The antibody Fv covered a largely helical face of ClpS, the ATP-dependent Clp protease adapter protein of Bdellovibrio sp., where hydrophobic and aromatic side chains lay among charged ones. All structures and changes in binding described here came from computation, and none was measured.

Target sequence: MSTRPLNNPDFDLDIDNETEEPKQYKVLLMNDDYTPMDFVIFVLKKFFNKNETDAYQIMLDVHNKGSGLCGIYTFEVAESKVSQVNQFSKANQHPLTATLEEM

Starting Fv sequences: VH: QVQLVQSGAEVKKPGASVKVSCKASGYTFTDDTMQWVRQAPGQGLEWMGEIFPSVGEAEYTENFKDRVTMTRDTSTSTVYMELSSLRSEDTAVYYCARFPLGPEKLLTLDVWGQGTLVTVSS VL: DIQMTQSPSSLSASVGDRVTITCGASENIYGYLNWYQQKPGKAPKLLIYGASSLEDGVPSRFSGSGSGTDFTLTISSLQPEDFATYYCQNSKELPLTFGQGTKVEIK

Modelled complex:
Amino acid sequence: MSTRPLNNPDFDLDIDNETEEPKQYKVLLMNDDYTPMDFVIFVLKKFFNKNETDAYQIMLDVHNKGSGLCGIYTFEVAESKVSQVNQFSKANQHPLTATLEEM
Amino acid sequence: QVQLVQSGAEVKKPGASVKVSCKASGYTFTDDTMQWVRQAPGQGLEWMGEIFPSVGEAEYTENFKDRVTMTRDTSTSTVYMELSSLRSEDTAVYYCARFPLGPEKLLTLDVWGQGTLVTVSS
Amino acid sequence: DIQMTQSPSSLSASVGDRVTITCGASENIYGYLNWYQQKPGKAPKLLIYGASSLEDGVPSRFSGSGSGTDFTLTISSLQPEDFATYYCQNSKELPLTFGQGTKVEIK
Repeated sequence: MSTRPLNNPDFDLDIDNETEEPKQYKVLLMNDDYTPMDFVIFVLKKFFNKNETDAYQIMLDVHNKGSGLCGIYTFEVAESKVSQVNQFSKANQHPLTATLEEM
Repeated sequence: QVQLVQSGAEVKKPGASVKVSCKASGYTFTDDTMQWVRQAPGQGLEWMGEIFPSVGEAEYTENFKDRVTMTRDTSTSTVYMELSSLRSEDTAVYYCARFPLGPEKLLTLDVWGQGTLVTVSS
Repeated sequence: DIQMTQSPSSLSASVGDRVTITCGASENIYGYLNWYQQKPGKAPKLLIYGASSLEDGVPSRFSGSGSGTDFTLTISSLQPEDFATYYCQNSKELPLTFGQGTKVEIK
């Protein structure tokens, strides 16, 4: 895995959606029985730039389906998003976790 | 059974600050967000911002972001709205309102506090 | 920001009249539209959510319809307790924006 310190917040430099596109990864929020719903909504708005209705729908997916799709990114962006969410959740003493999964 | 009880009316001079409290009961305080809406005399409703009680973070409308601070105390289930650098046009009734995130009601202001009149006069 | 425009700004009606209030959104808000009733000196009260769903305890003479950008609140037979100001509200995204209100008065 790359451990380079630079994060690219919402863009992969030098990548487009042609036949040579790097593999894409889903970022998922994983359900737990303890994290408050408003925290999940806040995470989606802060780290995935979701509006109210999209954040609400993803939060429902987390609670009802066990996970919610937050976005699809190249590996380095997906890894950065997962790290940001998990560090933020831990800092706020919530068990909420994000994972990534190859498409 | 869900209740939002606000602090009493305030009279302030221009340039002062006011801090309005809103105590929630009858539901799990960190499950839903809290909104602040104001209404100047004879005028409509103006949304000011939203606070997330679990993290204590807030989002404000552009008109207020430089003068408003929203905070909360989870041990007392209370949110606070502080408006600084008061002007006469800030004279209004200030409401807190619950924004439920549960499956039944989609993005509504379903329970309102009784309102707090803030009067700004010289 | 999504602008909400109500029509009319005020109306006079008699008990028993059918009252219709319209609300337009400056962009598509799908069904994310709420209606509130406010009486003088009181907080607003939720009437209708999701364009057409009645809040518990709201009389069936109230109904909401519409989607996209055009919404309507209807009171089928106006009662004395219905004289109030009515607000529509965008709930699709922040900022939560309200229409300017429609005051329903005794004729």

Numbering ran sequentially along each chain. Binder residues are marked heavy or light, and unmarked residues belong to the target. Each round modified the parent, the best design up to that point, and was judged against it.

Round 1 combined heavy p.Asp32His and heavy p.Phe99Asn, at residues that grazed Asp38 and Glu52, respectively. The pair was predicted to impair binding and was discarded. Heavy Asn99 found no stable partner, and both chains lost packing against Thr53, suggesting that the phenylalanine may have supported neighbouring loops.

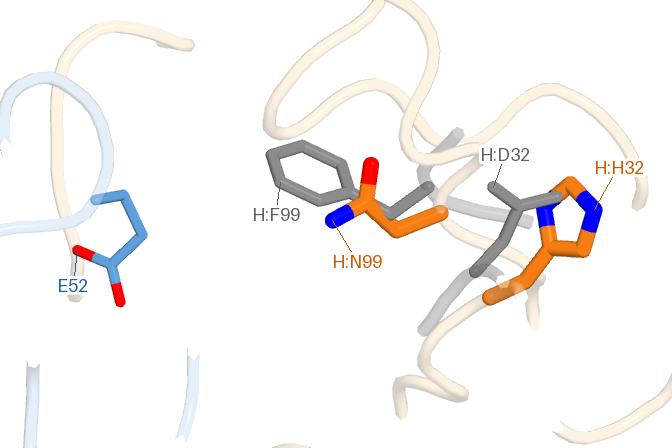
Heavy p.Phe99Asn and p.Asp32His near Glu52, with old side chains gray, new ones orange and target residues blue. Here and below, any dashes link polar atoms that lie close in one sampled model; the text follows the consensus of the predictions, so the two can differ.

Round 2 introduced heavy p.Leu101Trp, where leucine lay against Met37, Asp38 and Ile41, and light p.Leu94Thr, beside Glu52. Predicted affinity rose, and this variant became the parent. The tryptophan retained those partners and reached Glu52 and Tyr56, while the threonine added a backbone-mediated hydrogen bond with Glu52. Heavy Asp31 and Thr33 also gained hydrogen bonds to Asp38. The broad indole plausibly filled the surface better, although either replacement could have contributed.

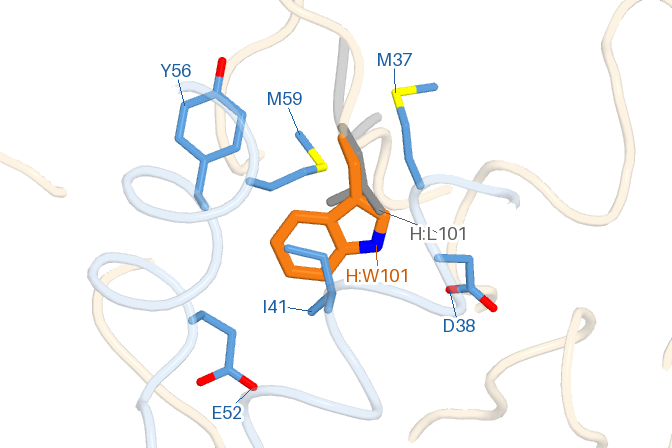
Heavy p.Leu101Trp among Met37, Asp38, Ile41, Glu52, Tyr56 and Met59.

In round 3, heavy p.Glu57Gly removed a side chain resting on Phe42, and heavy p.Pro103Asp altered one at the fringe of Tyr56 and Leu60. A large predicted loss left the parent in place. The complex could not be modelled reliably; adding glycine and removing proline may have loosened both loops.

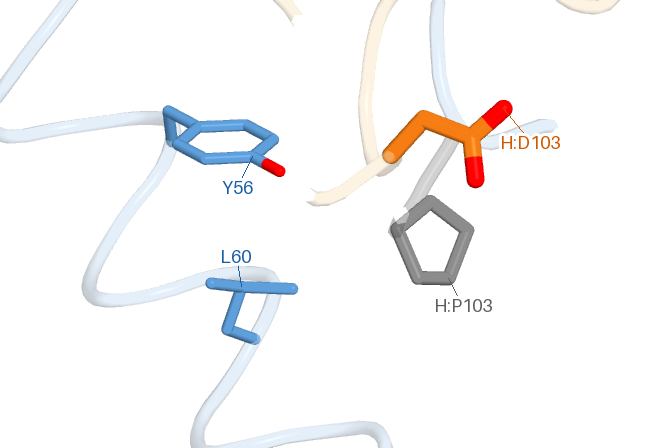
Heavy p.Pro103Asp, overlaid on the parent's pose, near Tyr56 and Leu60.

Heavy p.Glu50Asp and p.Glu59Asn, in round 4, changed glutamates that formed salt bridges with Lys45 while lying near the similarly charged Glu52. They were predicted to be severely damaging and were dropped. No dependable binding arrangement emerged. Shortening one acid and neutralising the other probably left Lys45 poorly compensated.

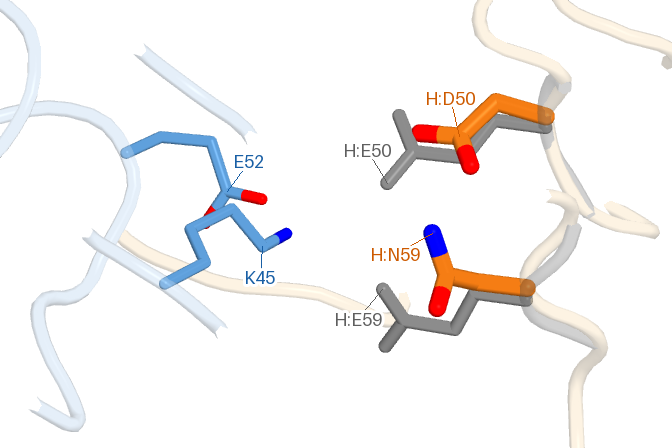
Heavy p.Glu59Asn and p.Glu50Asp, overlaid on the parent's pose, near Lys45 and Glu52.

Round 5 paired heavy p.Phe52Tyr, whose original ring contacted Asp38, Ile41, Phe42 and Lys45, with heavy p.Trp101Tyr, where the indole stretched from Met37 to Tyr56. The combination was predicted to be deleterious and was not kept. Heavy Tyr52 exchanged packing on Lys45 for a hydrogen bond, and heavy Tyr101 fell short of Glu52. Reduced surface coverage may have outweighed the new bond.

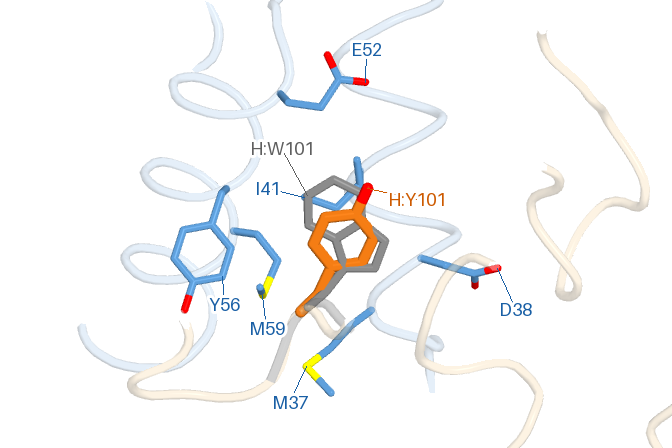
Heavy p.Trp101Tyr among Met37, Asp38, Ile41, Glu52, Tyr56 and Met59.

Round 6 tested heavy p.Thr30Tyr, against Pro36, and heavy p.Gly102Val, at a glycine that skimmed Met37 and Tyr56. Predicted affinity fell, so the parent stood. Heavy Tyr30 still met Pro36 and heavy Val102 settled against Met37, but heavy Thr33 and Lys105 lost hydrogen bonds to Asp38 and Tyr56, respectively. The added bulk may have displaced the loops.

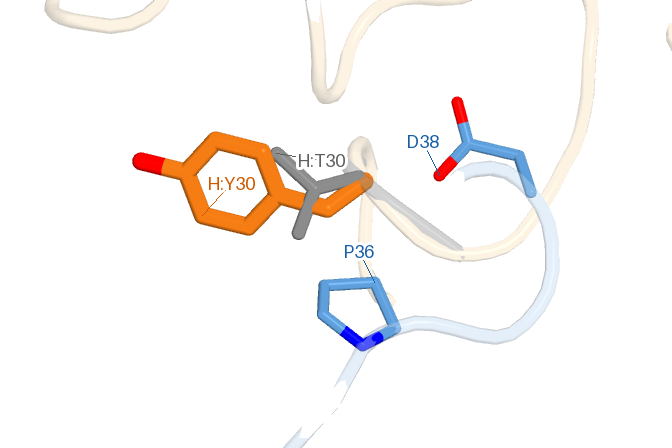
Heavy p.Thr30Tyr beside Pro36 and Asp38.

In round 7, heavy p.Trp101Ser replaced the indole spanning Met37, Asp38, Ile41, Glu52 and Tyr56, while light p.Thr94Phe replaced a hydrogen-bonding partner of Glu52. The variant was rejected after a large predicted loss. Serine reached only Met37, and phenylalanine contacted Glu52 without the hydrogen bond. Uncovering so much of the central surface was a likely cause.

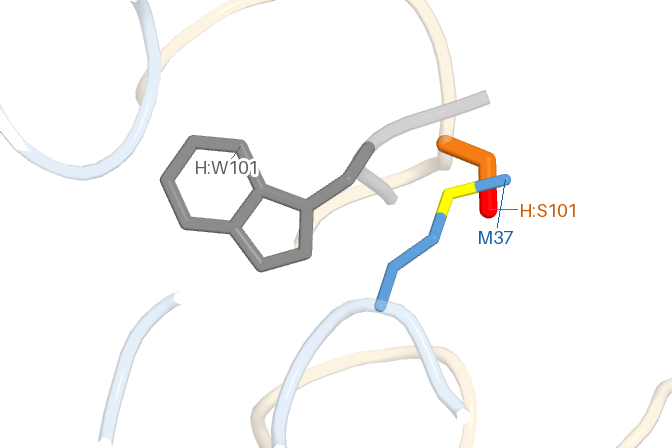
Heavy p.Trp101Ser near Met37, with the parent overlaid on the variant's pose.

Round 8 made heavy p.Thr30Met, at the Pro36 contact, and heavy p.Asp31Leu, where aspartate lay on Met37 and shared a main-chain hydrogen bond with Asp38. These were predicted to impair binding greatly and were abandoned. Both new residues merely brushed Asp38, and heavy Thr33 lost its bond there. The bulkier, nonpolar side chains apparently prevented close seating of CDR-H1.

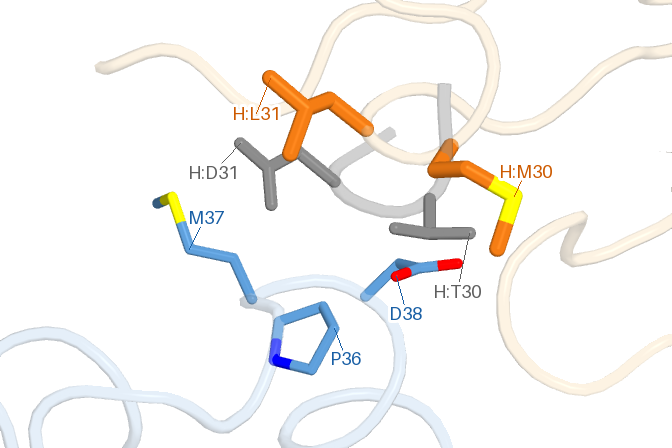
Heavy p.Asp31Leu and p.Thr30Met near Pro36, Met37 and Asp38.

Heavy p.Asp32Ile, on the margin of Asp38, accompanied light p.Thr94Glu, at the Glu52 contact, in round 9. The outcome was a predicted loss, and neither was retained. The glutamate formed a salt bridge with Lys45 but brought negative charge close to Glu52, and heavy Asp31 and Thr33 lost their bonds to Asp38. Repulsion or a shifted CDR-H1 could have outweighed the bridge.

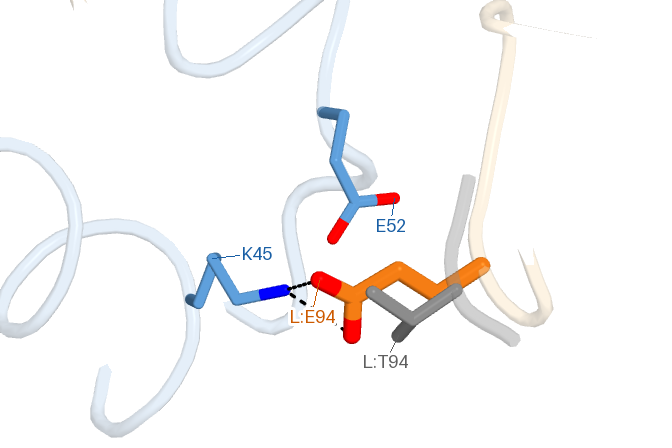
Light p.Thr94Glu near Lys45 and Glu52.

Round 10 joined heavy p.Thr33His, at a residue hydrogen-bonded to Asp38, with heavy p.Val55Phe, where valine nestled against Phe39, Phe42 and Phe88. Predicted affinity fell sharply, and the parent remained. Histidine lost the bond, while the new phenylalanine contacted Asp38, Phe39 and Phe42 but no longer Phe88. This aromatic patch perhaps had too little room for another ring.

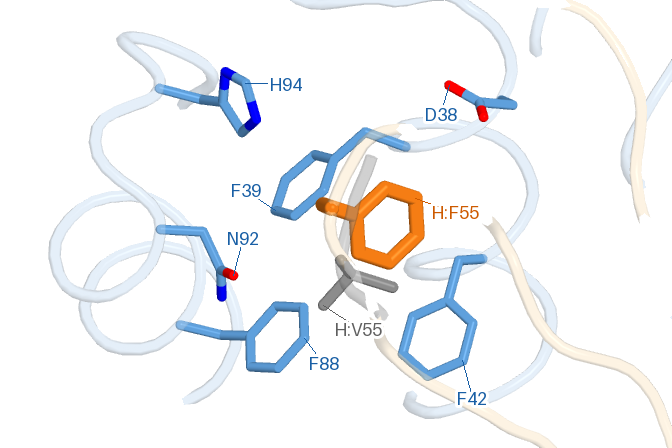
Heavy p.Val55Phe near Asp38, Phe39, Phe42, Phe88, Asn92 and His94.

In round 11, heavy p.Asp32Ser changed the residue skirting Asp38, and light p.Tyr32Asn changed one lying on Thr53. The pair was predicted to be beneficial and defined the new parent. Both kept their partners, while heavy Thr30 took over backbone hydrogen bonding with Asp38 from heavy Asp31 and Thr33. These contacts did not clearly explain the result. Removing an acid near Asp38 may have helped, though histidine and isoleucine had also done so in less favoured variants.

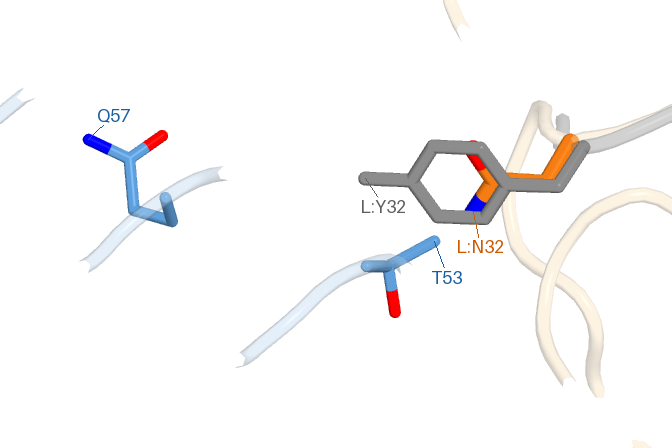
Light p.Tyr32Asn near Thr53 and Gln57.

Round 12 brought heavy p.Gly102Thr, at the edge of Met37 and Tyr56, together with heavy p.Leu106Lys, against Tyr56. A predicted gain carried both into the parent. Threonine rested on Met37, and lysine preserved the Tyr56 contact, presumably through its aliphatic stem. Valine at heavy position 102 had also reached Met37, so that contact alone did not establish the cause.

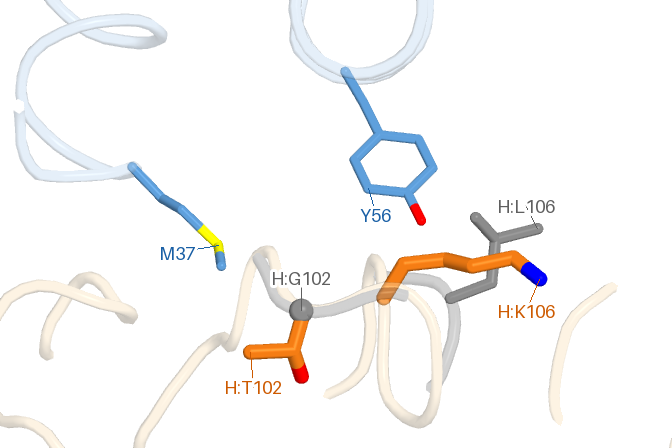
Heavy p.Gly102Thr and p.Leu106Lys beside Met37 and Tyr56.

Round 13 applied heavy p.Thr33Lys, where threonine now only grazed Asp38, and heavy p.Lys106Val, on Tyr56. They were predicted to be strongly deleterious and were set aside. Valine maintained the Tyr56 contact. The new lysine formed a salt bridge with Glu52 but approached Lys45, and heavy Thr30 and Asp31 lost their hold on Pro36, Met37 and Asp38, suggesting that the long cation dislodged CDR-H1.

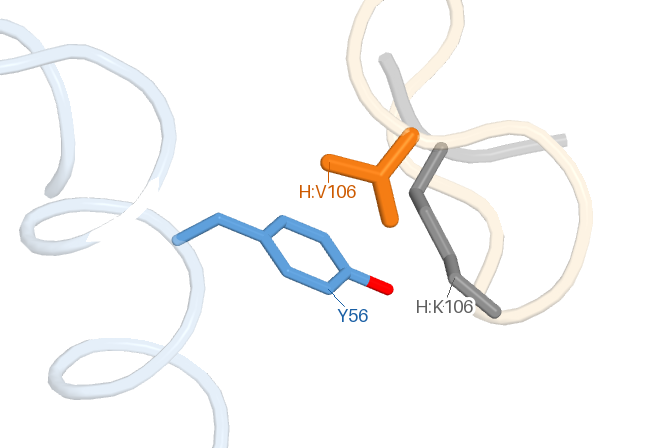
Heavy p.Lys106Val beside Tyr56.

Heavy p.Phe52Tyr, at the ring contacting Asp38, Ile41, Phe42 and Lys45, returned in round 14 with heavy p.Leu107Asn, where leucine covered Glu52 and Thr53. Predicted affinity declined, leaving the parent unchanged. Tyrosine again traded Lys45 packing for a hydrogen bond, asparagine scarcely reached Thr53 and Tyr56, and heavy Trp101 left Met37. New hydrogen bonds from CDR-H3 to Tyr56 seemingly could not offset the lost packing.

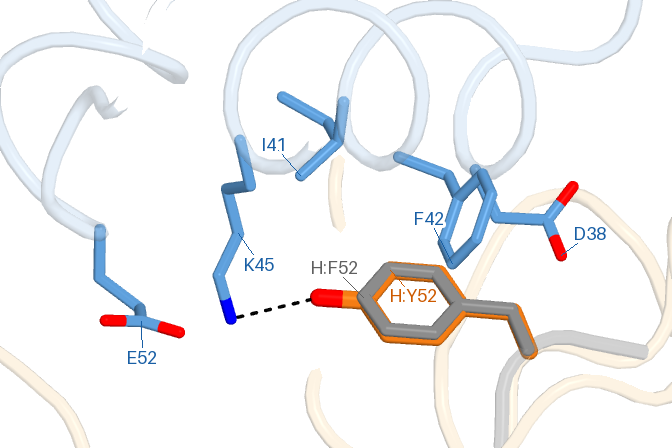
Heavy p.Phe52Tyr among Asp38, Ile41, Phe42, Lys45 and Glu52.

Round 15 examined heavy p.Asp31Ser, against Met37, and light p.Lys92Arg, whose main chain bonded to those of Glu52 and Thr53. The pair was predicted to be neutral and was not adopted. Serine largely withdrew from Met37, while arginine kept the main-chain bonds and reached Asn51. Small opposing effects may have cancelled.

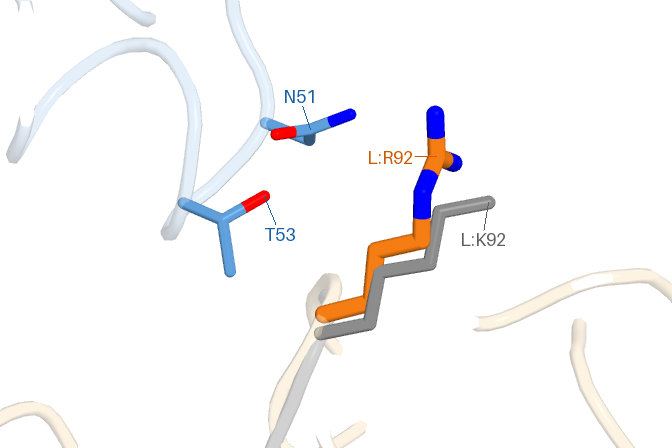
Light p.Lys92Arg near Asn51 and Thr53.

In round 16, heavy p.Ser54Gly removed a side chain that touched Pro36 and hydrogen-bonded to Asp38 and the Phe39 backbone, while light p.Thr94Arg altered the Glu52 contact. The predicted loss was severe, and the parent was retained. The variant could not be placed with confidence. Deleting the anchoring hydroxyl, or introducing arginine near Lys45, could have been responsible.

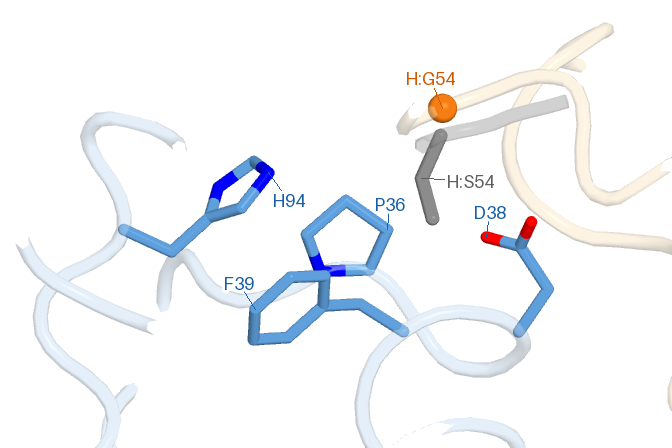
Heavy p.Ser54Gly, overlaid on the parent's pose, near Pro36, Asp38, Phe39 and His94.

Round 17 combined heavy p.Glu57Trp, on Phe42, with heavy p.Leu107Lys, on Glu52 and Thr53. These were predicted to be damaging and were discarded. The new tryptophan extended to Lys46, and the lysine hydrogen-bonded to Thr53 and lay against Tyr56. However, heavy Trp101 left Met37, and heavy position 107 and light Lys92 lost contacts with Glu52, perhaps reflecting a poorer overall fit.

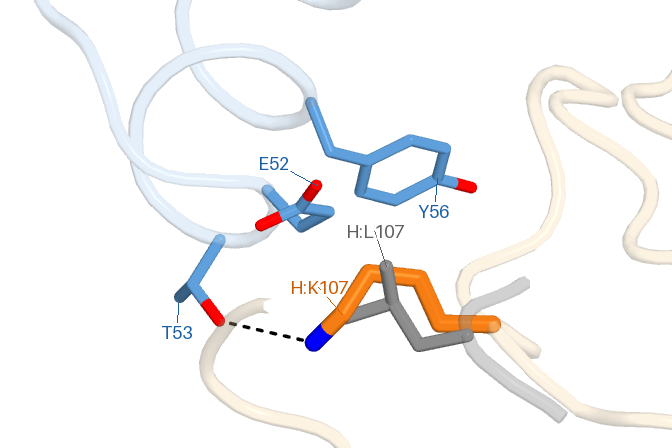
Heavy p.Leu107Lys near Glu52, Thr53 and Tyr56.

The best design was the product of round 12, carrying heavy p.Asp32Ser, p.Leu101Trp, p.Gly102Thr and p.Leu106Lys with light p.Tyr32Asn and p.Leu94Thr. Its interface was modelled confidently, with a large predicted gain over the starting Fv.

Final Fv sequences: VH: QVQLVQSGAEVKKPGASVKVSCKASGYTFTDSTMQWVRQAPGQGLEWMGEIFPSVGEAEYTENFKDRVTMTRDTSTSTVYMELSSLRSEDTAVYYCARFPWTPEKKLTLDVWGQGTLVTVSS VL: DIQMTQSPSSLSASVGDRVTITCGASENIYGNLNWYQQKPGKAPKLLIYGASSLEDGVPSRFSGSGSGTDFTLTISSLQPEDFATYYCQNSKETPLTFGQGTKVEIK

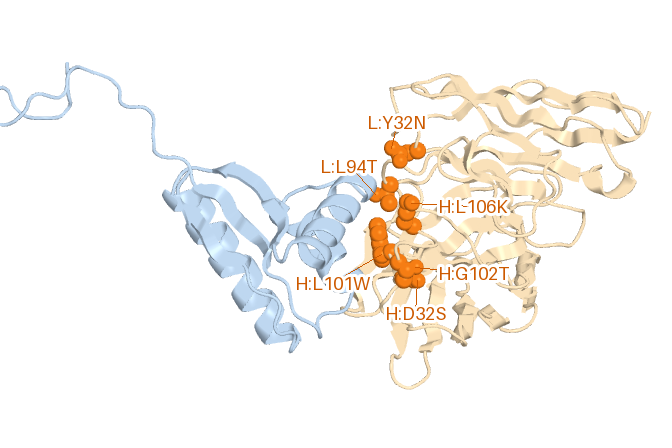
The final complex, with the target pale blue, the binder pale orange and side chains that differ from the start as orange spheres.

Because replacements came in pairs, individual preferences remained inferences. The predictions favoured a broad tryptophan at heavy position 101, spanning Met37, Ile41, Tyr56 and Met59, with heavy Phe52 against Ile41 and Phe42 and a compact heavy Val55 on the Phe39, Phe42 and Phe88 patch. Around Pro36 and Asp38, they favoured small polar residues, notably heavy Thr30, Ser32, Thr33 and Ser54. Lys45 was best served by full-length glutamates at heavy positions 50 and 59, although only the latter retained its salt bridge in the final model. Glu52 and Thr53 suited heavy Leu107, a small neutral light Thr94 and the main chain of light Lys92, while heavy Thr102 and Lys106 rested on Met37 and Tyr56.

The predictions disfavoured bulky additions to CDR-H1, glycine at CDR-H2 contacts, smaller residues at heavy position 101, polar replacements of heavy Leu107, and new charges between Lys45 and Glu52, where attraction to one brought repulsion from the other.